# Mutating a nanobody against the SIRV coat protein

The target, SIRV coat protein: MQTNVPKFTAVAEQVSAVLSQYGITGPNRAIYQGFGLKVARALNRLGGGPALVNMINGLKAYYISAFNANPTVLDAVTDIITGSPTGYVSGGSGHHHHHH

The starting nanobody, numbered sequentially rather than by an antibody scheme: QVQLVETGGGLVQAGGSLRLSCAASGSTDRIGLSGWFRQAPGKEREFVATIFLRSPRAYYADSVKGRFTISRDNGKNMVYLQMHSLKPEDTAIYYCAARERGGAAGSALYDYWGQGTQVTVSS

Folding the sequences together gives this model.
Amino acid sequence: MQTNVPKFTAVAEQVSAVLSQYGITGPNRAIYQGFGLKVARALNRLGGGPALVNMINGLKAYYISAFNANPTVLDAVTDIITGSPTGYVSGGSGHHHHHH
Amino acid sequence: QVQLVETGGGLVQAGGSLRLSCAASGSTDRIGLSGWFRQAPGKEREFVATIFLRSPRAYYADSVKGRFTISRDNGKNMVYLQMHSLKPEDTAIYYCAARERGGAAGSALYDYWGQGTQVTVSS
């Protein structure tokens, strides 16, 4: 059921709850909000599977390098948006390789 | 394929406590997280709390942090919202919601919603 709440607002509210738990304040909140939007857009475009995992991992690496973002916070934002514990995706069509 | 039913709403005096329950039925194995939202008359629906069903992590809106606790019982397919120190501003219809793992970006909104349960906090 679609509510009257805009799609962007719903993502922003959930990311904000994560940021508050980690004590992120001031201008740094915008960095993580931007990351969350990119994760949401990647999820919408790719749906799941290894391609999405690779895209999100690339986004995390970029945000760590470019903004000195906290990896733990990036993981938490990813998880609340994807609905999955860090890095897990289901229902993808790709072949899952061995993780040894 | 998932049905959500909220119970436990009612009338309570300010400072009181209430526990909301959300029962999930149907094809629940793909649900990754559940949450609570609320909507007061004349206001937009707002996020209250969310919990992951396969980890202990939970997150709260600032307005309820420290007063509300979200929890789960996976064996019973139940999610709970324990509310303490209730204020008149908490008066709203409370909705349970659930999200499948790895859904499309449009489902950053929750995929399944209950019909809601009324919580009224009198001063």
């Amino acid at each position: 059921m679609q509510t009257n709440v805009p799609k962007f607002t719903a993502v922003a509210e959930q990311v904000s709850a994560v940021l508050s738990q980690y004590g992120i304040t001031g201008p740094n909140r915008a960095i993580y909000q931007g990351f969350g939007l990119k994760v949401a857009r990647a999820l919408n475009r790719l749906g799941g599977g290894p391609a999405l995992v690779n895209m999100i991992n690339g986004l995390k690496a970029y945000y760590i390098s470019a903004f000195n973002a906290n990896p733990t916070v990036l993981d938490a934002v990813t998880d609340i948006i994807t609905g999955s514990p860090t890095g897990y995706v289901s229902g993808g069509s790709g072949h899952h390789h061995h993780h040894h | 394929q998932v049905q959500l039913v909220e119970t436990g709403g009612g009338l309570v005096q300010a400072g009181g406590s209430l526990r909301l329950s959300c029962a999930a039925s149907g094809s629940t194995d793909r649900i990754g997280l559940s949450g609570w939202f609320r909507q007061a008359p004349g206001k937009e629906r707002e996020f209250v709390a969310t919990i992951f069903l396969r980890s202990p992590r939970a997150y709260y809106a600032d307005s309820v942090k420290g007063r509300f606790t979200i929890s789960r019982d996976n064996g019973k397919n139940m999610v709970y919202l324990q509310m303490h120190s209730l204020k008149p501003e908490d008066t709203a219809i409370y909705y349970c919601a659930a999200r499948e793992r790895g859904g499309a970006a449009g489902s950053a909104l929750y995929d399944y919603w209950g019909q809601g349960t009324q919580v009224t906090v009198s001063s």

Every structure here, and every gain or loss in binding, is a computed estimate rather than a measurement.

## Phe52His and Arg101Pro

The binder's Phe52, in CDR2, packs against target Asp79, Ile80 and Gly83, while Arg101, in CDR3, only grazes Thr82, Gly83 and Ser84. Carrying both mutations, the binder is predicted to attach far less firmly than the starting design, which remains the current lead. No reliable pose emerges. Histidine may be too polar for this patch, or proline may distort the loop.

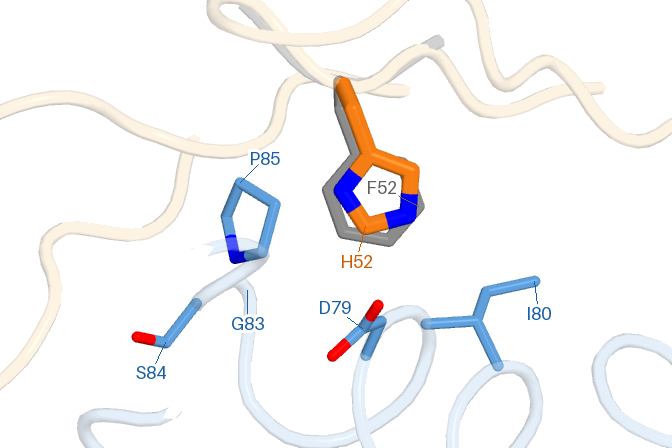
Phe52His near target Asp79, Ile80 and Gly83, with the old side chain gray, the new one orange and target residues blue. Here and below, any dashes link polar atoms that lie close in one sampled model; some don't hold up in repeat predictions, and the text doesn't count them.

## Arg57Tyr and Ala104Lys

Consider replacing Arg57, which forms a CDR2 salt bridge with target Asp79, and CDR3's Ala104, which has no stable contact. Predicted affinity falls far below the current lead's, and the pose is uncertain. Tyrosine cannot supply the bridge's positive charge, a plausible cause, though the long lysine could also interfere.

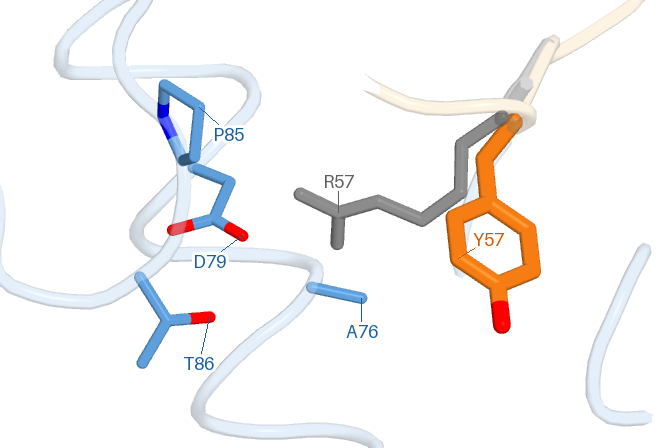
Arg57Tyr, overlaid on the earlier pose, near target Ala76 and Asp79.

## Arg99Lys and Gly106Ser

In CDR3, Arg99 hydrogen-bonds to the backbone of target Ile81, and Gly106 brushes Asn44. Predicted binding by this mutant far surpasses that of the current lead, which it replaces. Lys99 packs against target Thr82, Ser106 has no lasting partner, and binder Glu46 comes close to the like-charged target Glu13. These contacts do not explain so large a gain.

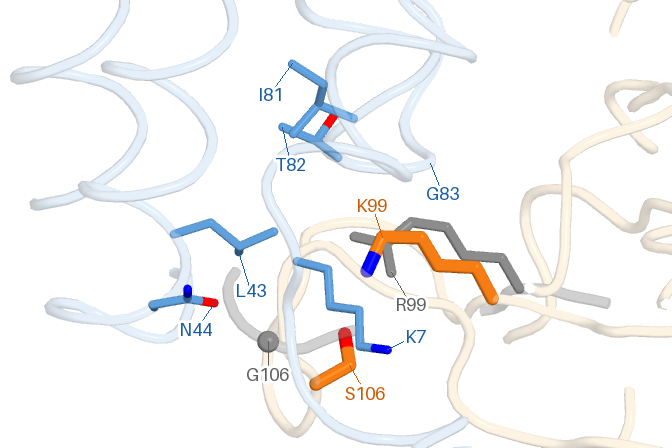
Arg99Lys and Gly106Ser with target Asn44, Ile81 and Thr82.

## Arg54Asn and Ala108Gly

Arg54, in CDR2, has no consistent partner, whereas CDR3's Ala108 packs on target Ala40 and hydrogen-bonds through its backbone to Asn44. Modelled engagement of the target wanes, so the current lead stays. Asn54 just reaches target Pro85, and Gly108 merely skims Lys7. Glycine's flexibility and missing methyl group may loosen the loop's hold on the helix.

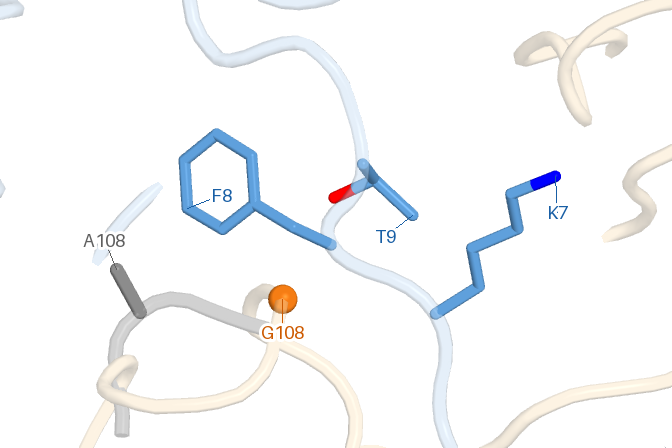
Ala108Gly near target Lys7, Phe8 and Thr9, with the old binder overlaid on the new pose.

## Pro56Gly and Ala108Gly

The same Ala108 mutation now accompanies a change at Pro56, a CDR2 residue without steady contact. What the pair does, by prediction, is reduce binding sharply, and it is discarded. Gly108 again loses target Ala40 and Asn44, and binder Arg57 loses its salt bridge to target Asp79. Proline may help hold its neighbor Arg57 in position.

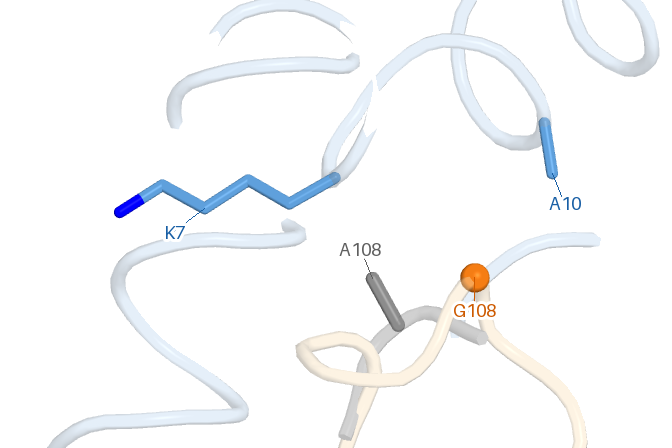
Ala108Gly near target Lys7 and Ala10, with the old binder overlaid on the new pose.

## Gly103Ser and Ala104Ser

In CDR3, Gly103 lightly touches target Leu43, Gly48 and Thr82, and Ala104 has no regular partner. The mutant complex is predicted to hold together more tightly and becomes the current lead. Both serines make only faint contact, but the pose shifts. Binder Phe37 now packs on target Ala10, and the backbones of binder Ala105 and Ser107 hydrogen-bond to target Asn44 and the Lys7 backbone, respectively. The benefit probably comes from this reseating.

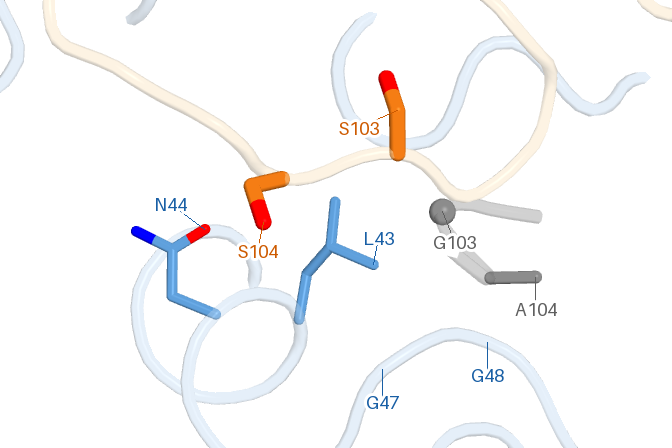
Gly103Ser and Ala104Ser beside target Leu43, Asn44 and Gly48.

## Arg54Lys and Gly102Asn

Arg54 now grazes target Pro85, and CDR3's Gly102 shares a backbone hydrogen bond with target Thr82. With both mutations, the binder is expected to attach more firmly, making this the current lead. Lys54 packs on target Tyr88. Asn102 keeps the backbone bond, packs on Gly48 and hydrogen-bonds to Ser84. These additions plausibly outweigh the loss of binder Lys99's packing on target Gly83 and Ser107's bond to Lys7, though neither mutation can be credited alone.

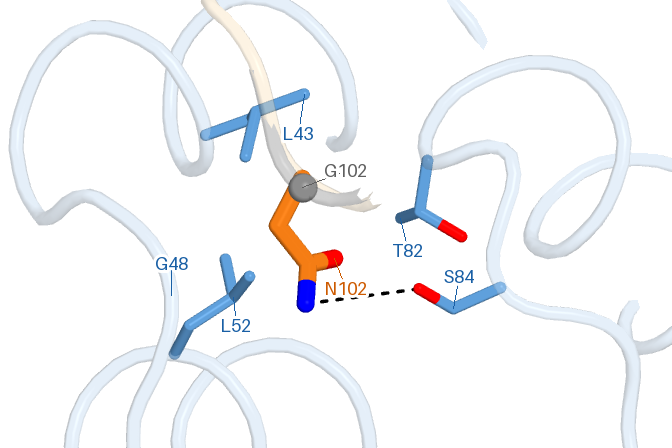
Gly102Asn among target Gly48, Thr82 and Ser84.

## Arg57Thr and Ser107Asn

Consider changing Arg57, still paired with target Asp79, and CDR3's Ser107, now bonded backbone to backbone with target Ala10. Computed affinity is much lower than the current lead's, with no trustworthy pose. Like tyrosine earlier, threonine removes the charge that complements Asp79, although Asn107 may share responsibility.

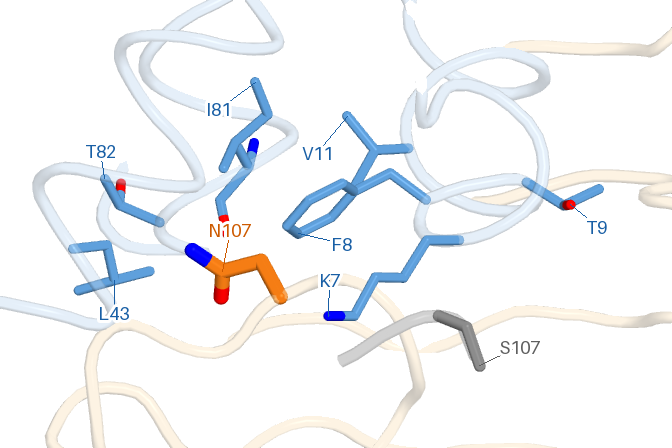
Ser107Asn, overlaid on the earlier pose, near target Lys7, Phe8 and Val11.

## Ser55Asp and Ser103Gly

CDR2's Ser55 rests against target Pro85, while Ser103 skims Leu43 and Thr82. Predicted binding by this mutant trails that of the current lead. Asp55 draws away from Pro85, and Gly103 makes only light contacts. Binder Lys99 regains target Gly83, but Phe52 and Arg101 lose it, and Lys54 leaves Tyr88. A charge may sit poorly against proline's nonpolar ring, or glycine may undo a useful loop shape.

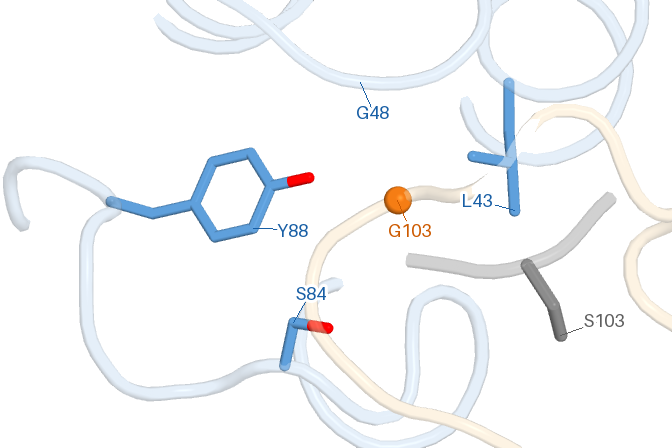
Ser103Gly near target Leu43 and Gly48, with the old binder overlaid on the new pose.

## Tyr59His and Ala105Gly

CDR2's Tyr59 lies across target Ala17, Val18, Gln21 and Ile80, and CDR3's Ala105 packs on Ala40 while its backbone bonds to Asn44. Predicted engagement weakens greatly, so the current lead stands. No dependable pose is found. Both replacements are smaller and less hydrophobic, so either could leave its patch poorly covered.

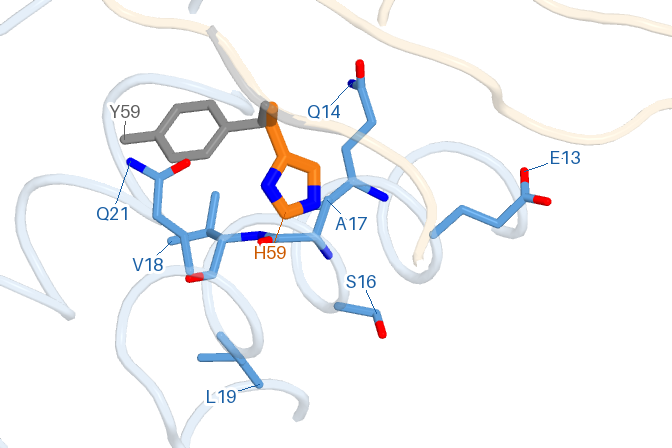
Tyr59His, overlaid on the earlier pose, near target Ala17, Val18 and Gln21.

## Thr50Ala and Ser104Thr

Thr50, in CDR2, packs against target Ile80, and Ser104 now hydrogen-bonds to target Asn44. The predicted effect is to reduce binding, and the pair is dropped. Ala50 no longer holds Ile80, and Thr104 trades the hydrogen bond for packing on Gly47. Binder Phe37, Lys54 and Arg101 also lose packing contacts. Alanine is probably too short, and threonine's branch may misdirect its hydroxyl.

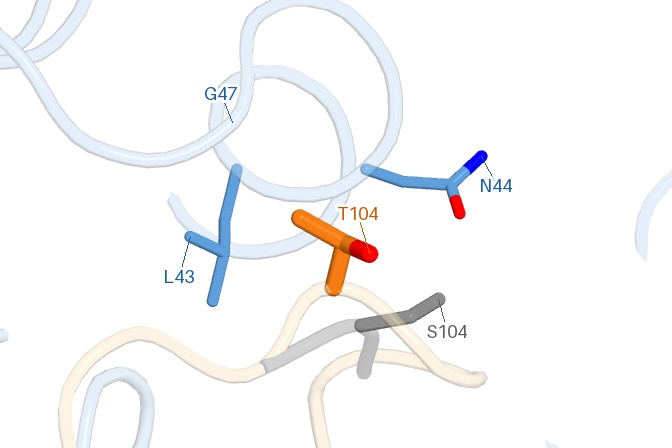
Ser104Thr beside target Leu43, Asn44 and Gly47.

## Tyr59Glu and Arg101Pro

Tyr59 covers its largely nonpolar patch, and Arg101 now packs along target Gly83, Ser84 and Tyr88. The mutant complex is predicted to be far looser than the current lead's, and its pose is unresolved. Burying glutamate beside target Val18 and Ile80 would be costly, and proline can neither match arginine's reach nor donate a backbone hydrogen bond.

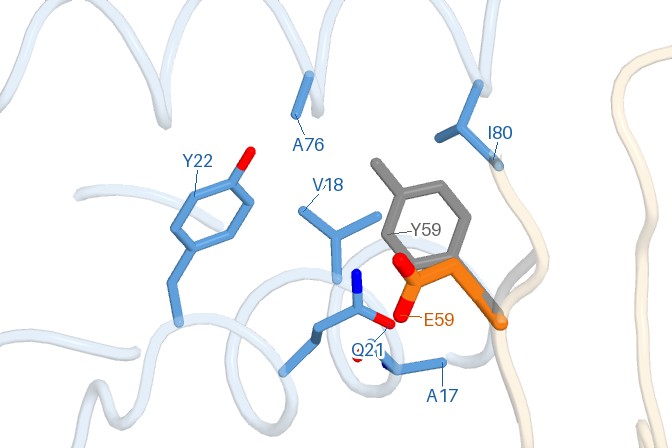
Tyr59Glu, overlaid on the earlier pose, near target Val18, Gln21 and Ile80.

## Ala105Asn and Ala108Ile

Ala105 sits against target Ala40 and Asn44, while Ala108 now only brushes Ala10. Carrying these mutations, the binder should attach less firmly than the current lead, by prediction. Asn105 barely reaches target Asn44, and Ile108 grazes Lys7. Binder Leu109 gains packing on target Ala10, but the hydrogen bonds from Ser104 and Ser107 disappear. Larger side chains may push this stretch off the surface.

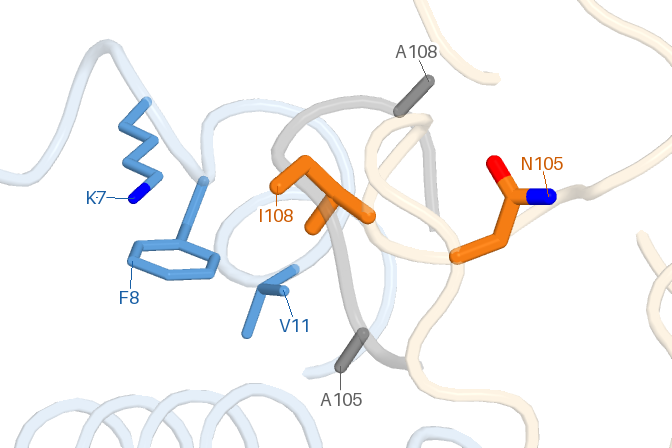
Ala105Asn and Ala108Ile near target Lys7, Phe8 and Val11, with the old binder overlaid on the new pose.

## Arg101Leu and Asn102Ser

Consider mutating Arg101, which contacts target Gly83, Ser84 and Tyr88, together with Asn102, which contacts Gly48, Thr82 and Ser84. Predicted affinity drops far below the current lead's. Leu101 loses Gly83, and Ser102 retains only the backbone bond to Thr82, while binder Leu109 picks up target Gln14. The shorter side chains seem unable to span the target's loops.

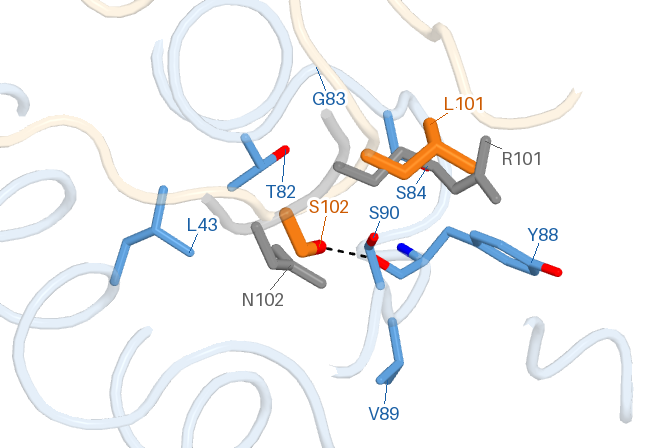
Arg101Leu and Asn102Ser with target Thr82, Gly83, Ser84 and Tyr88.

## Phe52Leu and Ser107Trp

Phe52 covers target Asp79, Ile80, Gly83 and Pro85, and Ser107's backbone bonds to Ala10. Computed binding by this mutant falls short of the current lead's. Leu52 keeps only Asp79, and Trp107 exchanges the backbone bond for packing on Pro6 and Lys7. Binder Thr50 and Lys65 gain contacts, but Leu33 loses target Gly83. Leucine probably cannot replace the ring's broad, flat face.

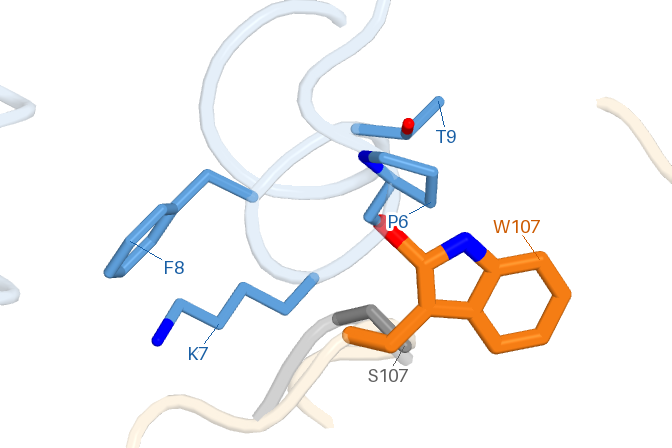
Ser107Trp beside target Pro6, Lys7 and Phe8.

## Tyr59Ile and Leu109Pro

Tyr59 spans target Ala17, Val18, Gln21 and Ile80, and CDR3's Leu109 packs on Val11. Modelled engagement declines steeply, leaving the current lead in place. Ile59 loses Val18 and Ile80, while Pro109 moves to Ala10 and Gln14. New contacts form elsewhere, but binder Phe37 and Phe47 lose target Ala10 and Glu13, respectively. Hydrophobicity alone seems insufficient at position 59, though the proline confounds the comparison.

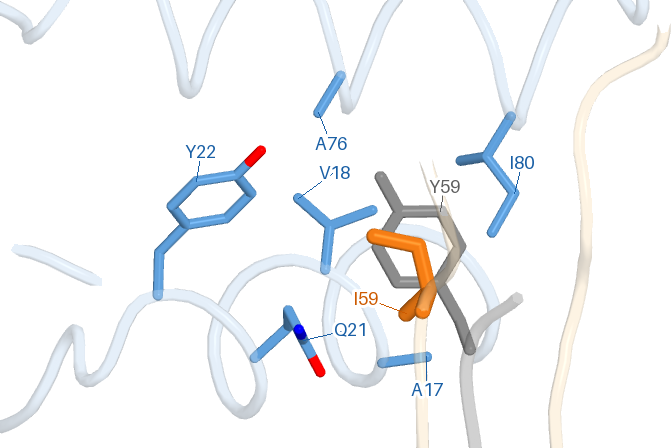
Tyr59Ile near target Ala17, Val18, Gln21 and Ile80.

## Glu100Ile and Asn102Val

CDR3's Glu100 scarcely touches target Thr82, while Asn102 packs on Gly48 and hydrogen-bonds to Thr82 and Ser84. What these mutations are predicted to do is cut binding substantially, so neither is kept. Ile100 remains marginal. Val102 bonds to Thr82 and Ser84 through its backbone and packs on Leu43 and Thr82, but leaves Gly48. Binder Phe52 loses target Gly83 and Pro85, and Lys54 loses Tyr88. As with serine, asparagine's amide may be missed.

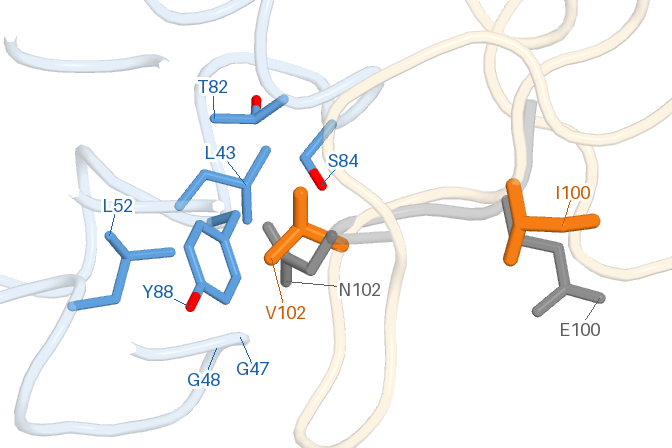
Glu100Ile and Asn102Val with target Leu43, Gly48, Thr82 and Ser84.

## Lys54Arg and Ala105Ser

Lys54 packs on target Tyr88, and Ala105 contacts Ala40 and Asn44. The mutant complex is computed to be less tight than the current lead's, which is retained. Arg54 keeps the packing and adds a hydrogen bond to Tyr88, but Ser105 only brushes Asn44. Binder Ser104 and Ser107 lose their hydrogen bonds, as they did with Asn105, suggesting that this spot prefers a small nonpolar group.

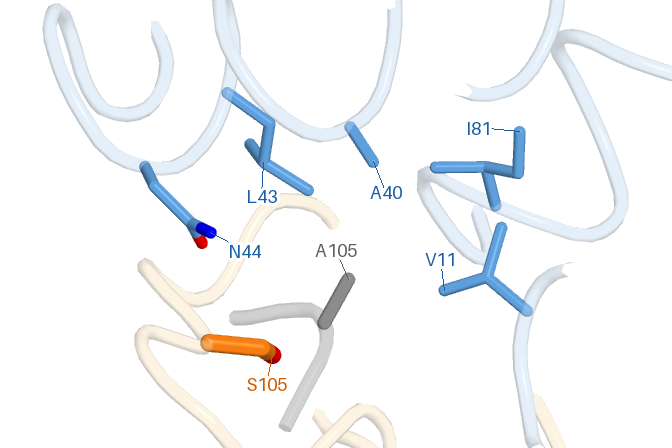
Ala105Ser near target Ala40, Leu43 and Asn44.

## The final design

The best design carries Arg54Lys, Arg99Lys, Gly102Asn, Gly103Ser, Ala104Ser and Gly106Ser. It is predicted to bind far better than the start, with a confidently modelled interface.

Its sequence: QVQLVETGGGLVQAGGSLRLSCAASGSTDRIGLSGWFRQAPGKEREFVATIFLKSPRAYYADSVKGRFTISRDNGKNMVYLQMHSLKPEDTAIYYCAAKERNSSASSALYDYWGQGTQVTVSS

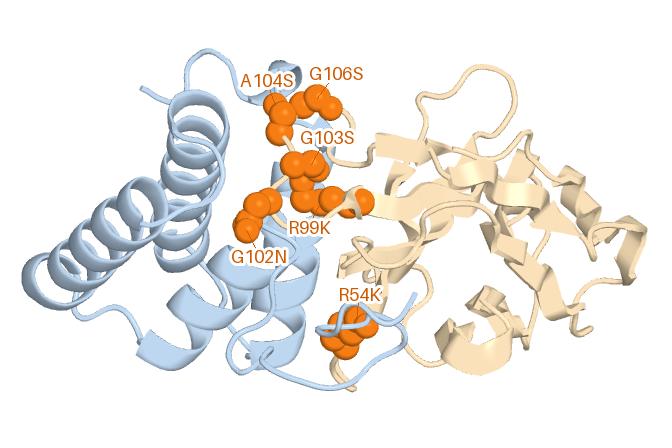
The whole final complex, with the target pale blue, the binder pale orange and side chains that differ from the start as orange spheres.

## What this target wants from a binder

Because the mutations come in pairs, preferences at single positions are inferences. In CDR2, the predictions favor broad aromatic rings: Tyr59 over target Ala17, Val18, Gln21 and Ile80, and Phe52 over Asp79, Ile80, Gly83 and Pro85. They also favor positively charged Arg57 opposite target Asp79, Thr50 against Ile80 and Lys54 against Tyr88.

In CDR3, they favor long side chains at Lys99 and Arg101, an amide at Asn102 reaching target Ser84, and small residues at Ser103, Ser104, Ala105, Ser107 and Ala108, which appear to let the loop lie close enough to hydrogen-bond with target Asn44 and Ala10. Binder Leu33, Phe37, Phe47, Asp62, Leu109 and Tyr110 complete the modelled interface.

The predictions disfavor replacing either CDR2 ring, neutralizing position 57, putting proline at 101 or 109, and swapping the alanines at 105 and 108 for glycine or anything larger. A new contact is not enough when neighboring ones are lost.